The target is 2-amino-4-hydroxy-6-hydroxymethyldihydropteridine diphosphokinase from Cyanophyceae.

Target sequence: MVECTDLSISPSDPPLVAIALGSNLGEPLRQLRSAVQELAQTPGIRVLACSPWYRTAPLGPPQPDYWNGCLIARVQLSPWALLQRLQAIEVQFGRQRQAHWGPRTLDLDLLLYGDRVMTTAELTLPHPRLAERPFVLVPLAAISPHWRHPLLGETIQTLRERVGDAGIIAVLSDDAGETTFATAADRPLPEPRESPESGGTPLGSGAVAAPNQLPRILDLSSHR

Starting minibinder: SDEEKMELLRQRMNYILAVVKEDPGGFDGVMPLVRRRMRRKGFSEEQIEAFRDEARRRARELLQ

Every structure and binding outcome here is a computed prediction, not a measurement.

## Variant 1

Binder E22 rests against target P128 and R129, and binder L33 against target L152 and R162. Does E22Q/L33K cost us anything in binding?

Yes, predicted binding falls sharply, so the starting design remains our baseline. No reliable bound arrangement emerges. Lysine may be unwelcome between a leucine and a positive arginine, though either swap could be responsible.

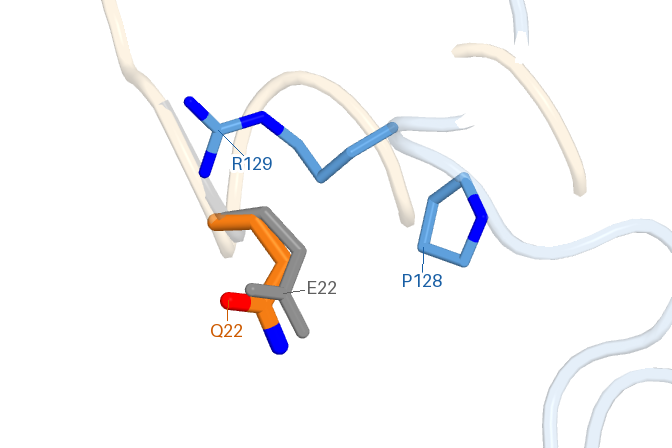
E22Q overlaid on the earlier pose, with the old side chain gray, the new one orange, and target P128 and R129 blue. Dashes in these pictures mark polar contacts in a single prediction; some don't hold up in repeat predictions, and the text doesn't count them.

## Variant 2

Binder M13 grazes target L214, while D23, in a binder loop, sits near the like charge of target E132. Gain, loss or no change from M13L/D23N?

A large predicted gain, and this becomes the baseline. L13 settles against target L214, and N23 hydrogen-bonds to target E132. Trading repulsion for a hydrogen bond plausibly helps, although the leucine may contribute too.

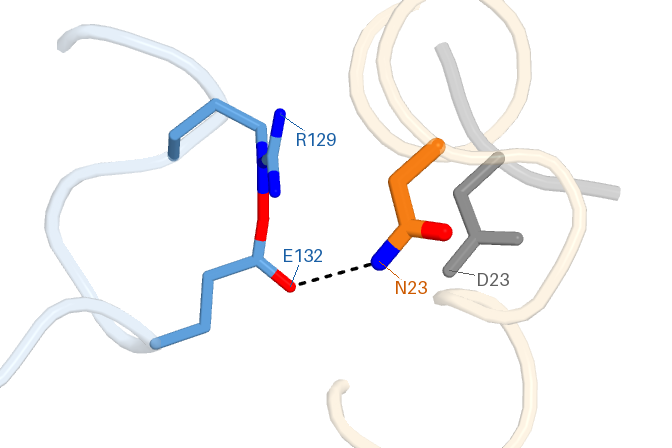
D23N beside target R129 and E132.

## Variant 3

Binder N23 now bonds to target E132, and E46, in the binder's third helix, contacts target L220. How does N23D/E46A bind compared with the baseline?

More weakly, by prediction, so we drop it. D23 again faces the target's negative E132, and A46 only brushes target L220. Together with the previous variant, this suggests that an amide suits position 23 better than an acid.

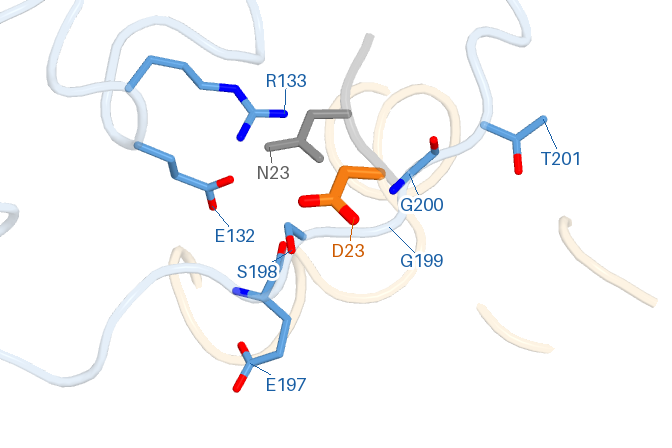
N23D with target E132, R133 and E197 through T201.

## Variant 4

In the binder's first helix, A18 lies against target T124; in its second, V34 skims target L152. What is the expected affinity change for A18L/V34I?

A large decrease, and the baseline stands. The binder cannot be placed with confidence. Perhaps leucine is too bulky for the space alanine fills, but we cannot separate the swaps.

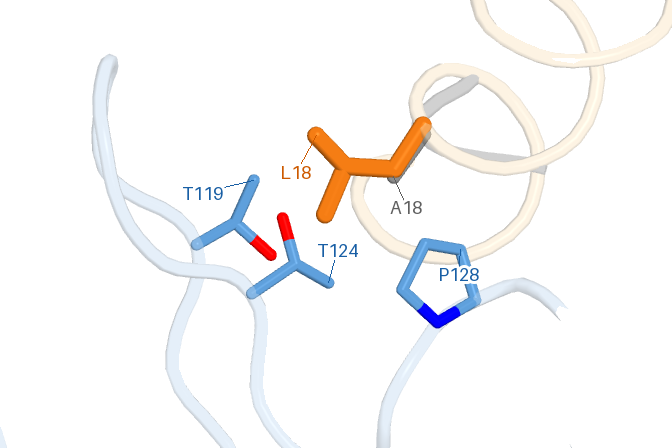
A18L overlaid on the earlier pose, near target T119, T124 and P128.

## Variant 5

Binder M6 contacts target L214, P215 and L218. Binder R12 touches target L151 and hydrogen-bonds to its backbone. Might M6A/R12L be expected to bind more poorly?

No; it is predicted to bind far better, and becomes the baseline. A6 makes no lasting contact, while L12 stays against target L151. The binder shifts, its R37 now bonding to that leucine's backbone and its R40 forming a salt bridge with target E154. The gain may come from pairing leucine with leucine, from the repositioning, or both.

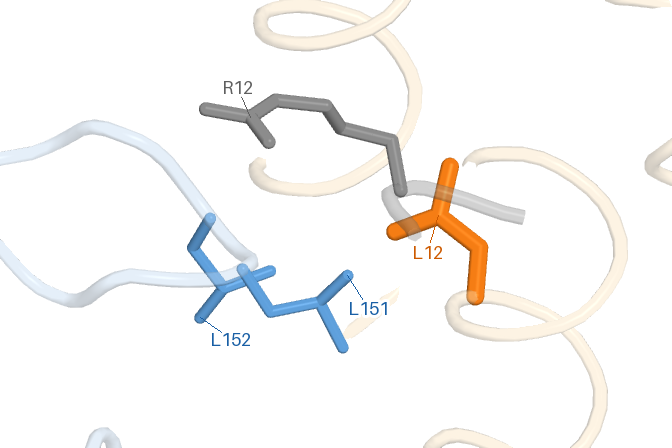
R12L beside target L151 and L152.

## Variant 6

Binder Y15 nestles among target P128, H149, L151 and L152, whereas binder P32 has no regular partner. Does Y15H/P32L cost us anything in binding?

No cost; predicted binding holds, and we keep the baseline. In a shifted pose, H15 retains only target L151, L32 grazes target R162, and binder A18 leaves target T124. The contacts do not explain why these losses are tolerated.

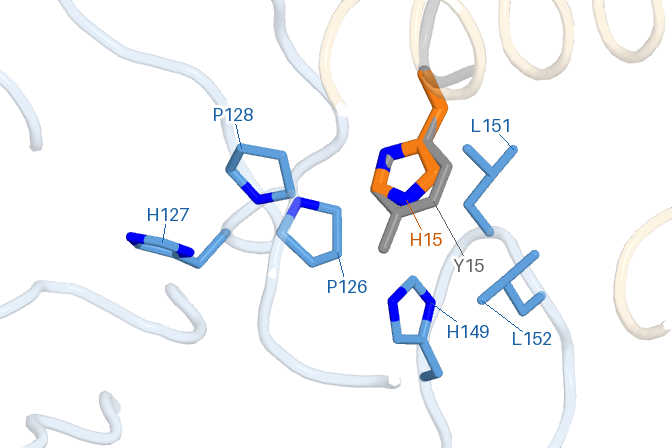
Y15H, with the old binder overlaid on the new pose, near target P128, H149, L151 and L152.

## Variant 7

Binder L9 now lacks a stable contact. Binder R36 forms a salt bridge with target E154 but lies near positive target R162. Gain, loss or no change from L9V/R36K?

No predicted change, so the baseline stays. The pose moves, V9 remains unengaged, and K36 keeps the bridge. Either positive side chain seems able to serve here.

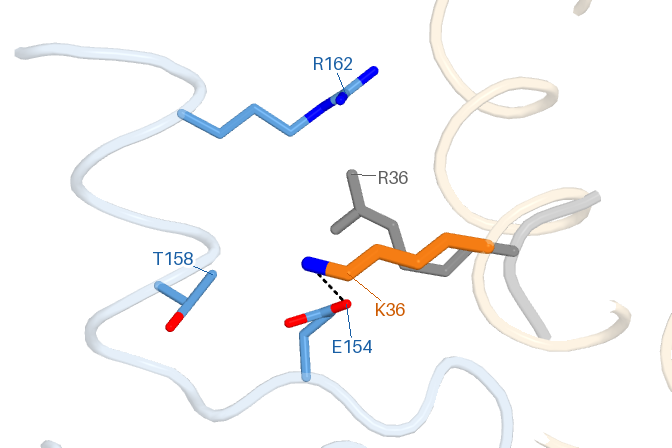
R36K with target E154, T158 and R162.

## Variant 8

Binder L33 fits against target L152, L159 and R162, while binder A50 has no consistent contact. How does L33N/A50L bind compared with the baseline?

It is modelled as binding more weakly and is set aside. N33 keeps only target L152, and L50 brushes target I217 and L220. As the binder shifts, its R36 and F51 gain contacts, but its Y15 stops resting on target H149 and its N23 loses the bond to target E132. A short polar residue probably fills leucine's hydrophobic site poorly.

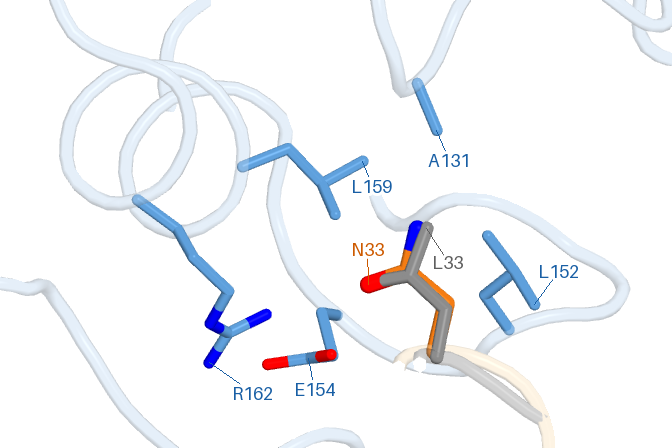
L33N, with the old binder overlaid on the new pose, near target L152, L159 and R162.

## Variant 9

Binder E3, V30 and R58, one in each helix, make no persistent target contact. What is the expected affinity change for E3A/V30I/R58Q?

An increase, giving us a new baseline. I30 reaches target L152, while A3 and Q58 stay free. The pose adjusts: binder N14 meets target T119, and binder Y15 trades target L152 for T124 and P126. Isoleucine's extra carbon may extend the hydrophobic interface, though its effect is not isolated.

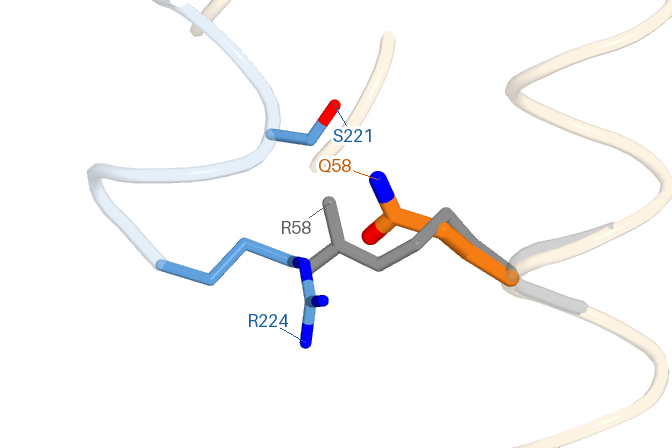
R58Q, with the old binder overlaid on the new pose, near target S221 and R224.

## Variant 10

Binder Y15 now touches target T124, P126, P128, H149 and L151, hydrogen-bonding to H149 and the H127 backbone. Binder Q47 and E54 skim target I217. Might Y15R/Q47V/E54A be expected to bind more poorly?

Yes, much poorer binding is expected, and we discard it. No dependable pose is found. Losing tyrosine is the likeliest cause, since flexible, charged arginine is a poor substitute for its ring and hydroxyl.

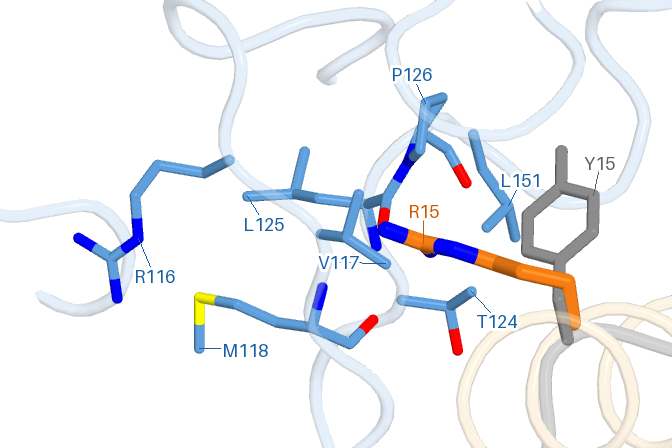
Y15R overlaid on the earlier pose, near target V117, T124, P126 and L151.

## Variant 11

Binder R40 sits near the like charge of target R148, binder E46 is unengaged, and binder E54 grazes target I217. Does R40H/E46F/E54V cost us anything in binding?

No cost is predicted, and the baseline is unchanged. With a shift in pose, H40 has no firm partner, F46 meets target R224, and V54 meets target Q213, which also hydrogen-bonds to binder R57. These contacts near the target's C-terminus apparently add little.

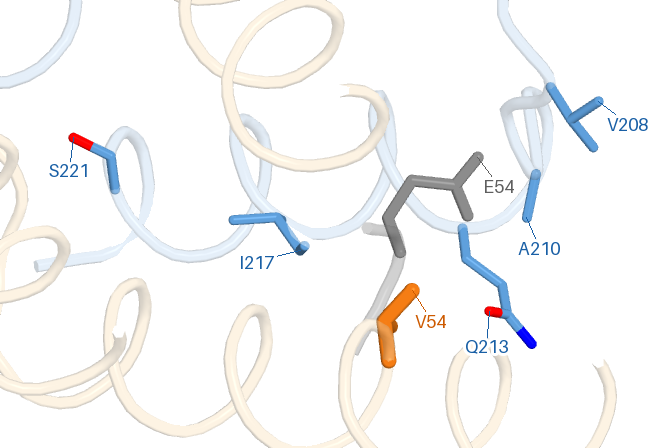
E54V with target residues including Q213 and I217.

## Variant 12

Binder N14 leans on target T119; binder L13 and P24 currently hold no stable contact. Gain, loss or no change from L13D/N14P/P24T?

A large predicted loss, with no trustworthy pose, so we keep the baseline. Proline lacks the backbone hydrogen that a helix needs and could distort the first helix right beside binder Y15. Aspartate at 13 might destabilize the fold further.

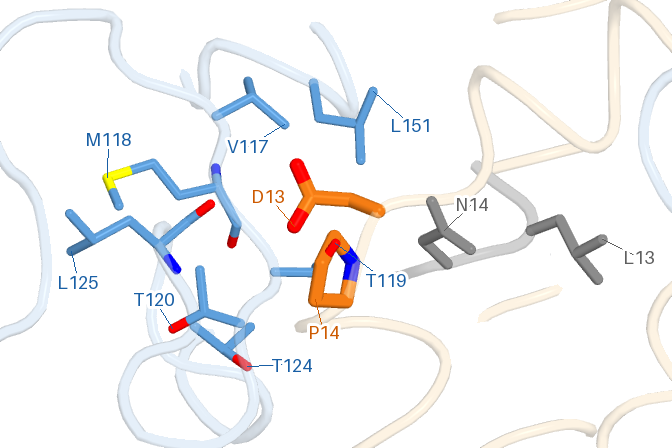
L13D/N14P overlaid on the earlier pose, near target V117, T119 and T124.

## Variant 13

At the binder's C-terminal end, A59, L63 and Q64 have no regular target partners. How does A59L/L63R/Q64L bind compared with the baseline?

About the same, in the prediction, and we do not adopt it. The pose shifts, but the new side chains also remain unengaged, which probably explains the tolerance.

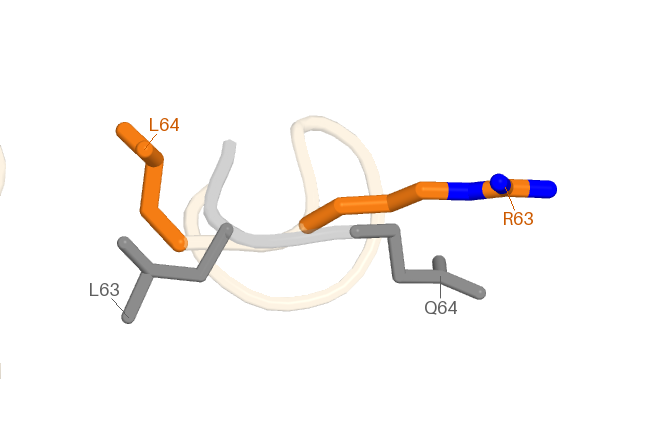
L63R/Q64L, with the old binder overlaid on the new pose and no target residue close enough to draw.

## Variant 14

G25, in a binder loop, makes no lasting contact, and binder E54 lightly touches target I217. What is the expected affinity change for G25D/E54W?

None to speak of; the baseline stays. D25 remains free, W54 lies against target Q213 and L214, and the shifted binder's Q47 bonds to the target's I217 backbone. Again, extra contact with this stretch seems to bring little.

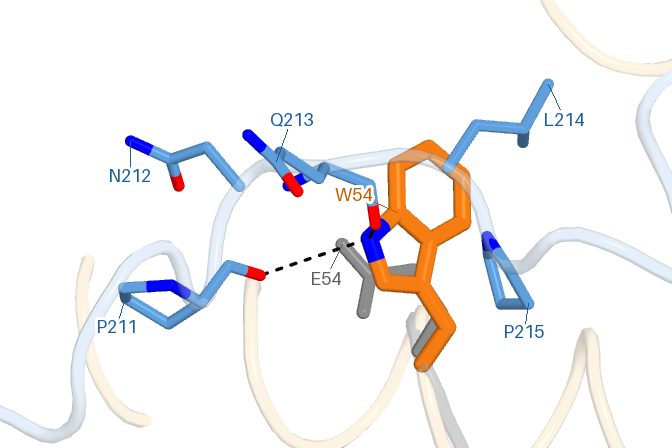
E54W, with the old binder overlaid on the new pose, near target P211 through P215.

## Variant 15

Neither D28 in the binder's second helix nor R57 in its third consistently touches the target. Might D28N/R57K be expected to bind more poorly?

No; predicted binding is similar, and we retain the baseline. Although the pose moves, neither replacement finds a partner, consistent with mild swaps outside the interface.

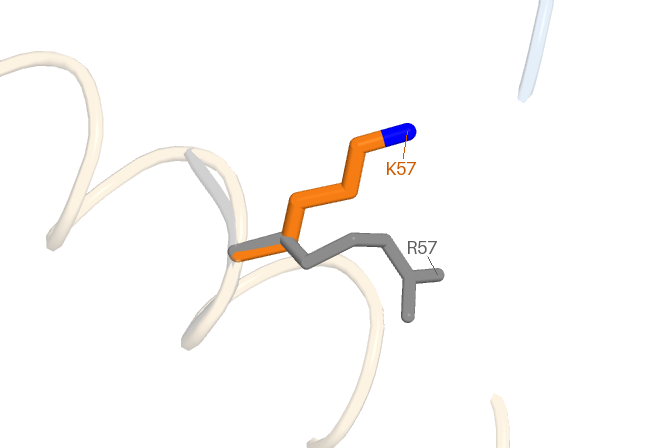
R57K, with the old binder overlaid on the new pose and no target residue near enough to show.

## Variant 16

Binder Y15 occupies its site by target P128 and H149, binder L33 contacts target L152, L159 and R162, and binder F43 has no stable target partner. Does Y15I/L33Q/F43M cost us anything in binding?

Yes, a great deal of predicted binding is lost, and the baseline stands. No convincing pose remains. Isoleucine cannot make tyrosine's side-chain hydrogen bonds, and glutamine puts a polar group among leucines; either could explain the result.

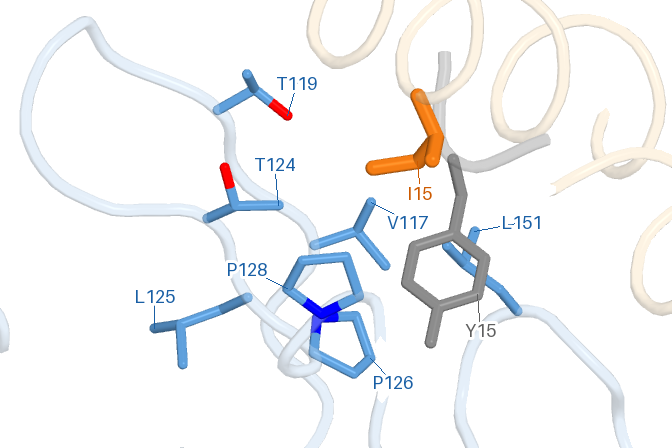
Y15I with target residues including T124, P126, P128 and L151.

## Variant 17

Binder E46 and Q58 in the third helix, and Q64 beyond it, lack persistent contacts. Gain, loss or no change from E46I/Q58N/Q64M?

No change is predicted, so these swaps are left behind. The pose shifts and I46 reaches target L220, while N58 and M64 stay free. This part of the binder again appears permissive.

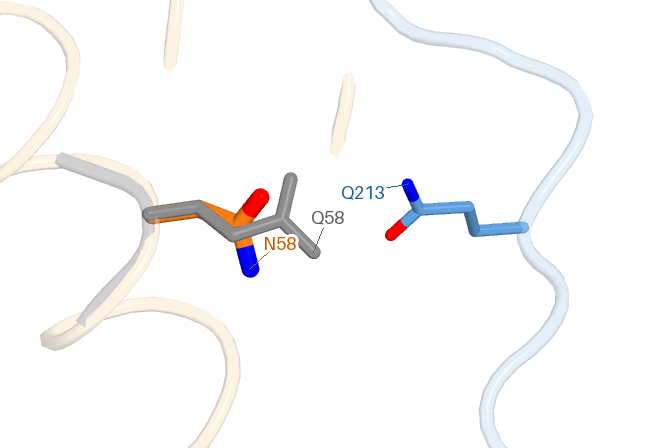
Q58N, with the old binder overlaid on the new pose, near target Q213.

## What does this target want?

The best design is variant 9, predicted to bind far better than the start, with a confidently modelled interface. It carries E3A/M6A/R12L/M13L/D23N/V30I/R58Q.

Final sequence: SDAEKAELLRQLLNYILAVVKENPGGFDGIMPLVRRRMRRKGFSEEQIEAFRDEARRQARELLQ

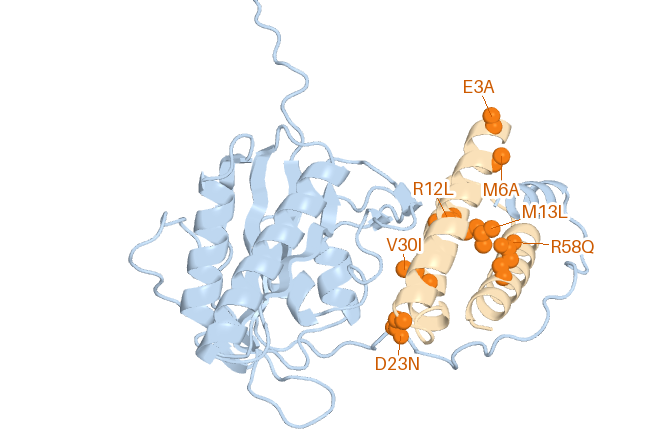
The final complex, with the target pale blue, the binder pale orange, and side chains that differ from the start as orange spheres.

The predictions favor an interface carried by the binder's first two helices, although swaps always came in groups, so individual preferences are inferences. Hydrophobic L12, I30 and L33 cover the target's leucines L151, L152 and L159. Binder Y15 sets its ring against target P126 and P128 while hydrogen-bonding to H149 and the H127 backbone. Around it, binder Q11, N14, a small A18, V19 and E22 line the target surface from V117 to R129.

At the edges, the predictions favor a neutral amide at binder position 23 facing target E132, and a positive residue at 36 facing target E154, with binder R37 bonding to the target's L151 backbone. The third helix tolerates many side chains, but added contacts there bring no evident benefit.

They argue against an acid at binder position 23, polar or charged residues at 33, extra bulk at 18 and proline at 14. At 15, histidine is tolerated in an earlier baseline, but variants with arginine or isoleucine fare far worse, so the predictions favor keeping tyrosine.